# Minibinder designs against Sm protein F

The target was Sm protein F from Opisthokonta.

Target sequence: MPDFPVNPKPFLQQQIGKKVLIRLKWGLEYKGFLVSTDSYMNFQLANTEEIQDGKSNGTLGEVFIRCNNVLYLRELNEEE

Starting binder sequence: PPPLTLDDLRERLRATFADLRARGLTEISEAEFEEVFAEFAARYEGRLVDFDEILLAVLQSTEEIQTAEQFREFLRRQGDYYEEEGRRALRAAQ

Modelled complex:
């Protein structure tokens, strides 16, 4: 059986500096490098691409994402 | 912002899994989600549990939570863990 994290904060700390995808409500996604996170699941991303319904809306430098809009997040590899 | 309630957690997770289902990224059906969450809710309703942390734990673990049984086990582990953390935080504030 896979090991599930008991405390998610160490897992997110391991993601600092890595490229992540954050899926938000209404088909909105951000791909960028995770700069920081807090205990309320607010995220600061750098070199961030905004994607709406699968279509890129271009690159935004630094983006701050409020926790109430997040549906999930995952790590991306370099090709994603 | 006020701490999440059980109802808040349910609505947030329902939205997440609905999106995952629409994208073909979970094996958990709507019926299975409701059954698993109802079991979780019955266990923790009225108890001091940090539902904000449980939300965070699930939202970053969706790739690992693929079946209803995995979801049930994950929620149980998080509920037990963050109930203890909630009690500890309350005592420290007093």
């Amino acid at each position: 059986m896979p090991d599930f994290p008991v405390n998610p904060k160490p897992f997110l700390q391991q993601q600092i500096g890595k490229k992540v995808l954050i899926r938000l409500k209404w088909g909105l996604e951000y791909k960028g490098f995770l700069v920081s996170t807090d205990s309320y699941m607010n995220f600061q991303l750098a070199n961030t691409e905004e994607i709406q319904d699968g279509k890129s809306n271009g690159t935004l430098g630094e983006v701050f994402i409020r926790c109430n809009n997040v549906l999930y997040l995952r790590e991306l590899n370099e090709e994603e | 912002p006020p701490p999440l309630t059980l109802d808040d957690l349910r609505e947030r997770l329902r939205a997440t899994f609905a999106d995952l289902r629409a994208r073909g990224l979970t094996e958990i059906s709507e019926a299975e989600f409701e059954e698993v969450f109802a079991e979780f809710a019955a266990r923790y309703e009225g108890r001091l549990v940090d539902f904000d942390e449980i939300l965070l734990a699930v939202l970053q673990s969706t790739e690992e939570i693929q079946t209803a049984e995995q979801f049930r086990e994950f929620l149980r582990r998080q509920g037990d863990y963050y109930e203890e953390e909630g009690r500890r935080a309350l005592r420290a504030a007093q």

All structures and changes in binding described here were computed, and none was checked by experiment.

## Design 1: E63N and Q78R

Introducing E63N and Q78R into the starting binder, the first parent, was predicted to diminish binding. Binder E63 had rested against target R74, while binder Q78 had touched target V6 and hydrogen-bonded to the backbone of P5. The mutant could not be placed reliably, leaving the cause unclear.

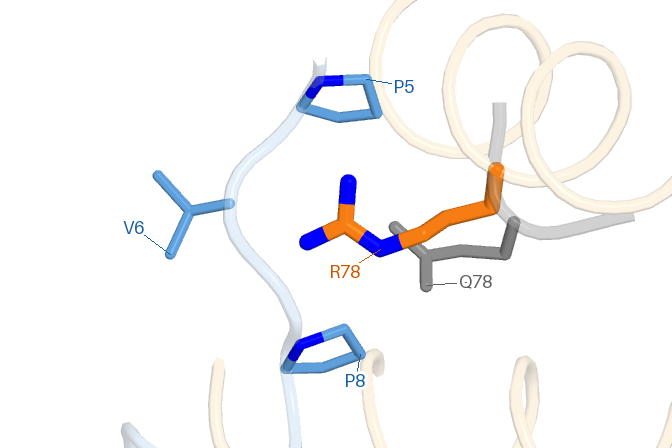
Q78R near target P5, V6 and P8, with the old side chain in gray, the new one in orange and target residues in blue. These views use one predicted model apiece and draw its polar contacts as dashes; the text counts only contacts that most of the models share.

## Design 2: R23E, L59S, E73L and R77L

Together, R23E, L59S, E73L and R77L were expected to hurt binding severely. No dependable complex emerged. In the parent, binder R23 formed a salt bridge with target E29, and binder L59 lay against target V70, L71 and Y72. Charge reversal and lost hydrophobic surface were both plausible causes.

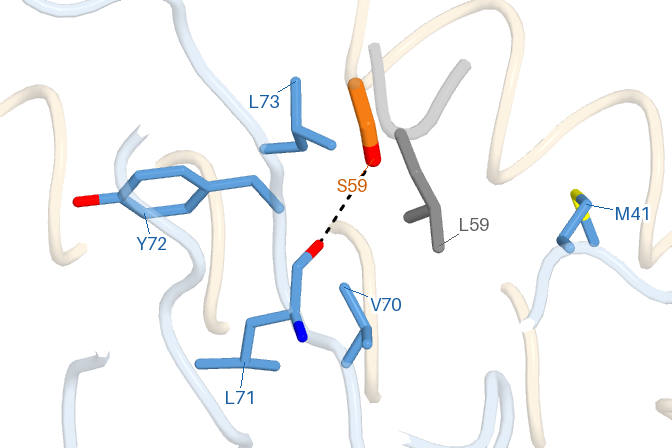
L59S beside target M41 and V70 to L73.

## Design 3: A57S and L59I

A57S with L59I was predicted to boost binding, and this design became the parent. Binder S57 still touched target P8. Binder I59 gave up target V70 but kept L71, Y72 and a backbone hydrogen bond with L73. The contacts did not explain the gain.

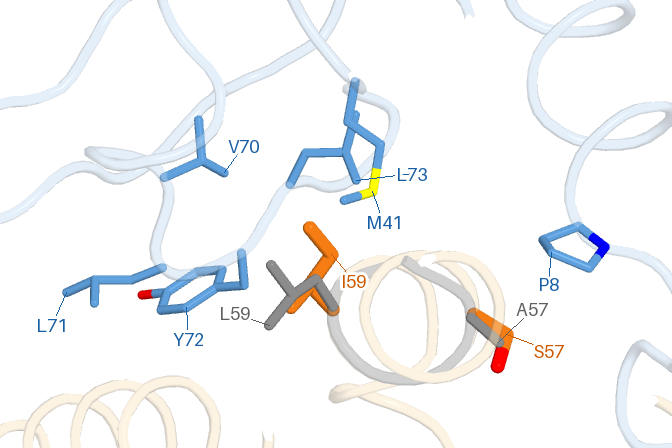
L59I and A57S with target P8, M41 and V70 to L73.

## Design 4: D19E and Q60V

The combination of D19E and Q60V was expected to help, and both were carried forward. Binder E19 preserved the salt bridge to target R23. Binder V60 lost target L73 but stayed against F11 and L12, a nonpolar surface that may suit valine better than an amide. Binder E63 also gained a salt bridge with target R74.

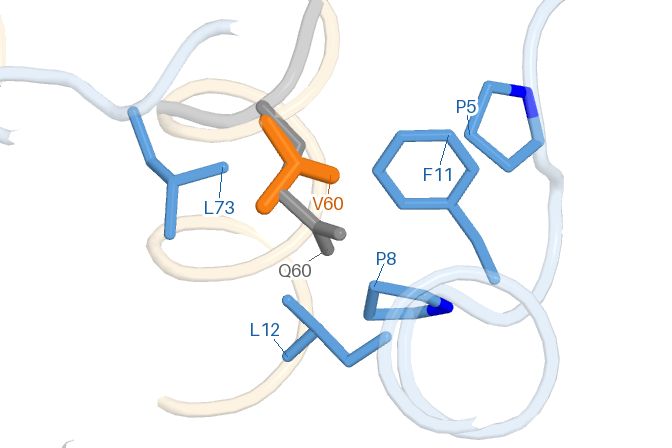
Q60V among target P8, F11, L12 and L73.

## Design 5: L56R, I59L, S61I and E63Q

Predicted binding fell with L56R, I59L, S61I and E63Q. Binder R56 left target P8 and L12 for Y40, keeping M41, and binder L59 moved from target L71 and Y72 to M41. Binder Q63 exchanged the salt bridge for a hydrogen bond to the target E75 backbone. These rearrangements apparently outweighed a new contact between binder I61 and target F11.

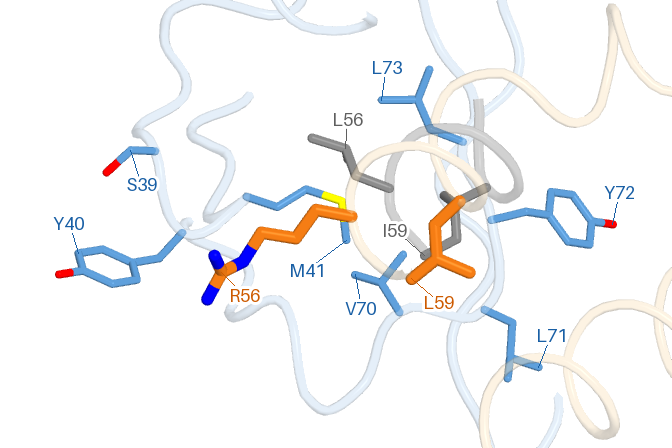
L56R and I59L near target Y40, M41, L71 and Y72.

## Design 6: R23Q and T62R

R23Q and T62R were jointly predicted to diminish binding. Binder Q23 hydrogen-bonded to target R23 but lost the salt bridge to E29 and the hydrogen bond to Y72. Binder R62 leaned more closely on target Y72, seemingly without compensating.

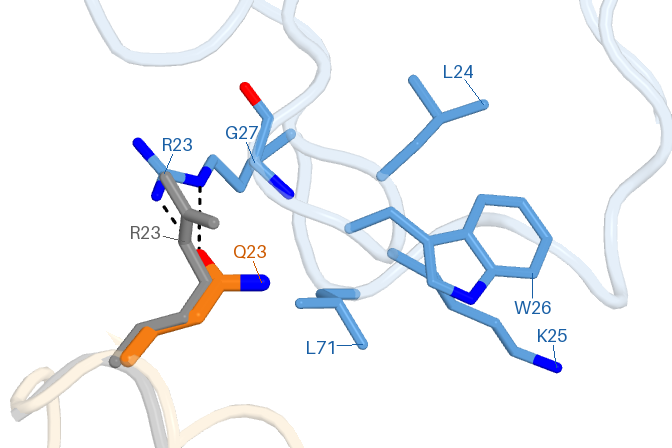
R23Q near target R23, K25 and L71, with the old binder superimposed on the new pose.

## Design 7: R23D and E63W

Pairing R23D with E63W was expected to hurt. Binder D23 formed a salt bridge with target R23, replacing a like-charge contact, but no longer reached E29 or Y72. Binder W63 lay against target Y72 and R74 without the former salt bridge. Either loss could have outweighed the new interactions.

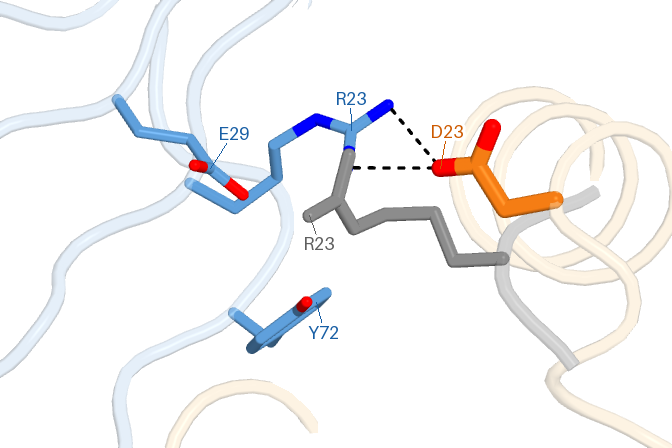
R23D with target R23, E29 and Y72.

## Design 8: R23N and F74E

The design carrying R23N and F74E had diminished predicted binding. Binder N23 retained a hydrogen bond to target Y72 but not the bridge to E29. Binder position 74 lost its aromatic contact with target F4, a poor partner for a carboxylate, and the binder shifted on the target.

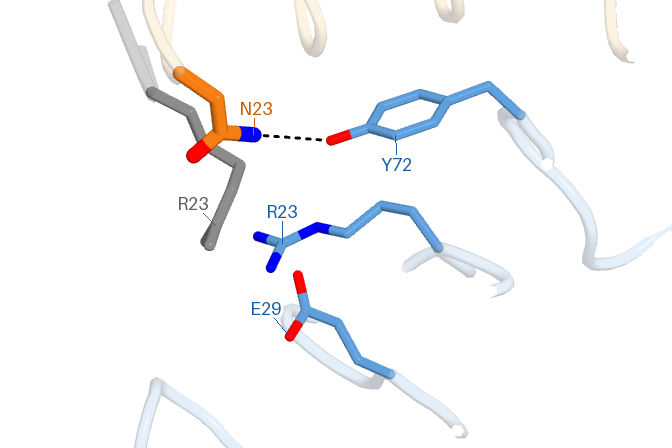
R23N with target R23, E29 and Y72.

## Design 9: I59K and E73D

I59K with E73D was predicted to diminish binding sharply, and the binder's placement became uncertain. Binder E73 had made no persistent target contact, so the likelier cause was lysine at position 59, which would bring a charge to the hydrophobic contact with target L71 and Y72.

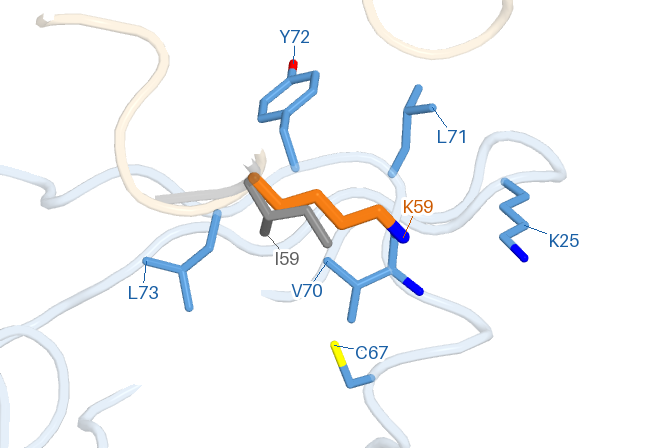
I59K near target C67 and V70 to L73.

## Design 10: E19D

On its own, the reversion E19D was predicted to boost binding, giving a new parent. Binder D19 touched target R23 and L71 and formed the same salt bridge as glutamate, while binder T62 settled against target Y72. The shorter side chain may have held the charge pair with less flexibility. This result also pointed to Q60V as the useful mutation in design 4.

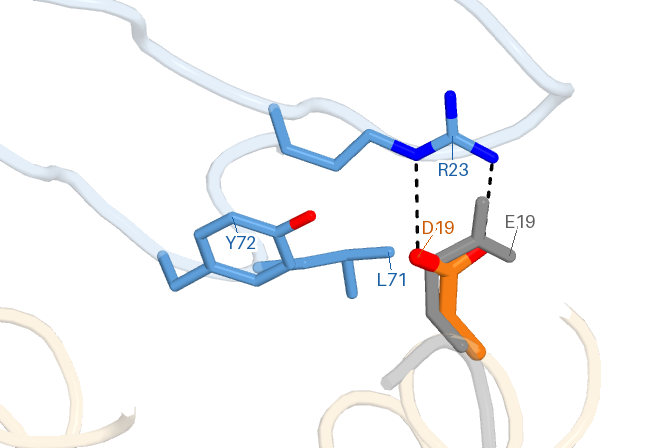
E19D with target R23, L71 and Y72.

## Design 11: V60F

The single mutation V60F was expected to hurt. Beyond target F11 and L12, the ring reached P8, M41, F43 and L73, but binder L56 lost its contact with target L12. The larger side chain may have crowded its neighbor, so broader contact brought no predicted benefit.

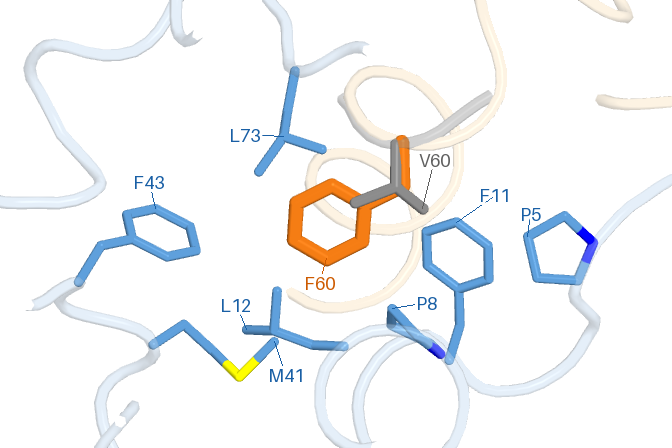
V60F among target P8, F11, L12, M41, F43 and L73.

## Design 12: R23A and S57A

R23A and S57A together lowered predicted binding. Binder A57 touched target P8 as serine had, whereas binder A23 made no lasting target contact. Loss of the salt bridge to target E29 was a feature shared by every modelled replacement of this arginine, although none was tested alone.

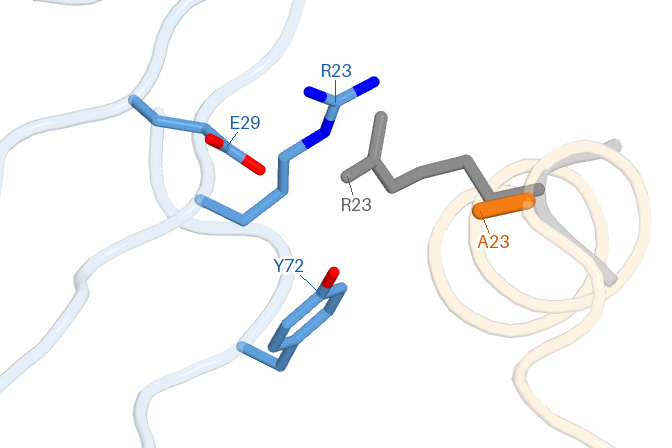
R23A with target R23, E29 and Y72.

## Design 13: L56Q and E64M

With L56Q and E64M, predicted binding was essentially unchanged, and the parent was retained. Binder Q56 kept target P8 and M41, trading L12 for a hydrogen bond to K9. Binder M64 added target V6 to its contact with F4. Both changes may have been neutral, or they may have offset each other.

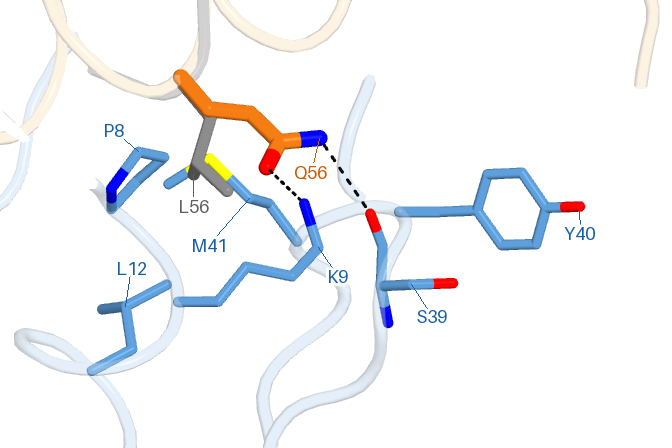
L56Q near target P8, K9, L12 and M41.

## Design 14: T62V, E63N, Q70D and Y82M

T62V, E63N, Q70D and Y82M were collectively expected to help, and all entered the parent. Binder V62 spanned target Y72 and R74, and binder N63 replaced the R74 salt bridge with a hydrogen bond to the target E75 backbone. Binder D70 only grazed the target, and M82 lost the tyrosine's contacts with target V6. Binder T16 and D19 also gained interactions with target Y72. Closer fit along this strand may have explained the gain, but no mutation was isolated, and E63N had also appeared in design 1.

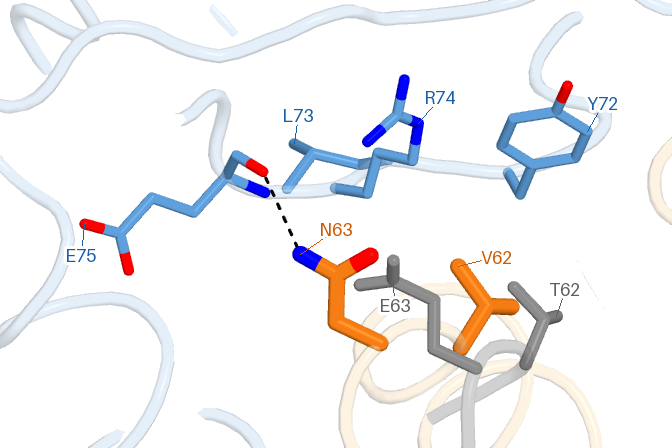
T62V and E63N along target Y72 to E75.

## Design 15: R12I and D19E

A large drop in binding was predicted for R12I with D19E. Binder I12 scarcely reached target K25, against which the arginine had rested. Binder E19 kept only target L71, losing its links to R23 and Y72, and binder T16 lost its hydrogen bond to the target L71 backbone. Glutamate had preserved the salt bridge in design 4, so R12I or the altered background probably contributed to this loosening of the binder's first helix.

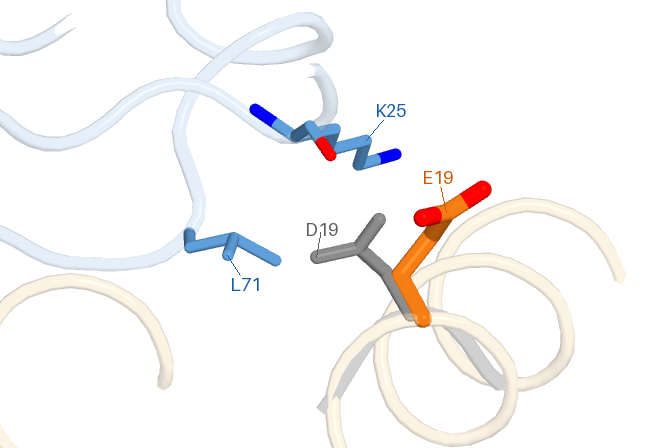
D19E near target K25 and L71, with the old binder overlaid on the new pose.

## Design 16: S61L and E64Q

S61L and E64Q were expected neither to help nor to hurt appreciably, and were not kept. Binder L61 reached target P5 and F11, while binder Q64 added contact with target F11 and a hydrogen bond to E75. Why these additions brought no gain was not evident from the contacts.

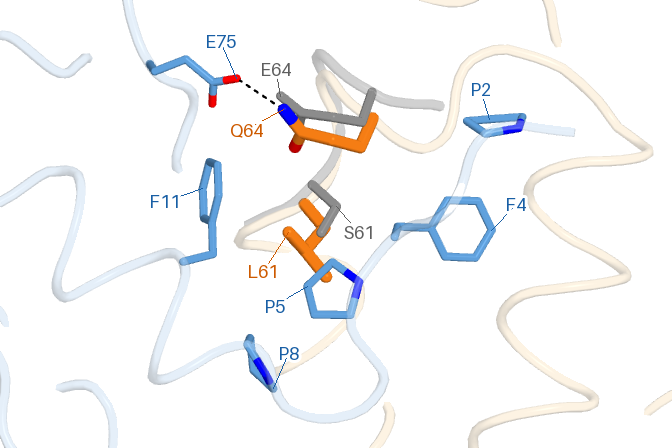
E64Q and S61L near target F4, P5, F11 and E75.

## Final design

Design 14 was the best overall, carrying A57S, L59I, Q60V, T62V, E63N, Q70D and Y82M. Its interface was modelled with confidence, and it was predicted to bind far better than the starting binder.

Final binder sequence: PPPLTLDDLRERLRATFADLRARGLTEISEAEFEEVFAEFAARYEGRLVDFDEILLSVIVSVNEIQTAEDFREFLRRQGDYMEEEGRRALRAAQ

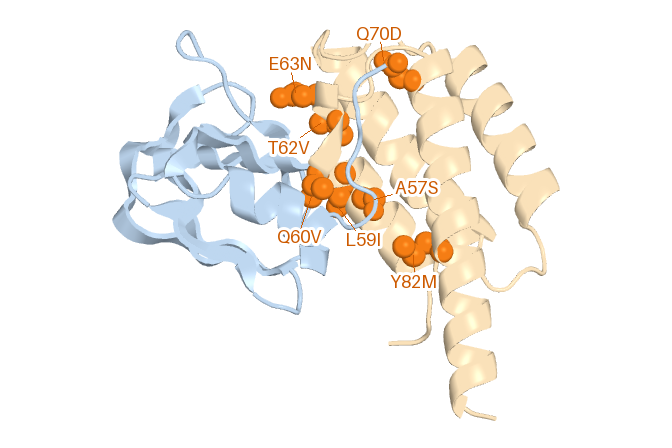
The final complex, with the target in pale blue, the binder in pale orange and side chains differing from the start as orange spheres.

## What the predictions favored

The predictions favored a binder that followed the target strand from L71 to E75. This called for an aliphatic residue such as isoleucine at binder position 59, backbone-bonded to target L73, and accommodated V62 and N63 further along. On the binder's first helix, T16 bonded to the target L71 backbone, aspartate was preferred to glutamate at position 19 opposite target R23, and arginine at position 23 paired with target E29.

Against target F11 and L12, compact valine at binder position 60 was favored over glutamine or phenylalanine. Binder L56 covered target P8 and M41, though glutamine was tolerated alongside E64M, and binder F74 supplied an aromatic partner for target F4.

Beyond excess bulk at position 60, the changes to avoid were inferred from combined mutations: serine or lysine at binder position 59, charge at 56 or 74, and loss of binder R12 or R23. Extra contacts from binder positions 61 and 64 offered no clear predicted advantage.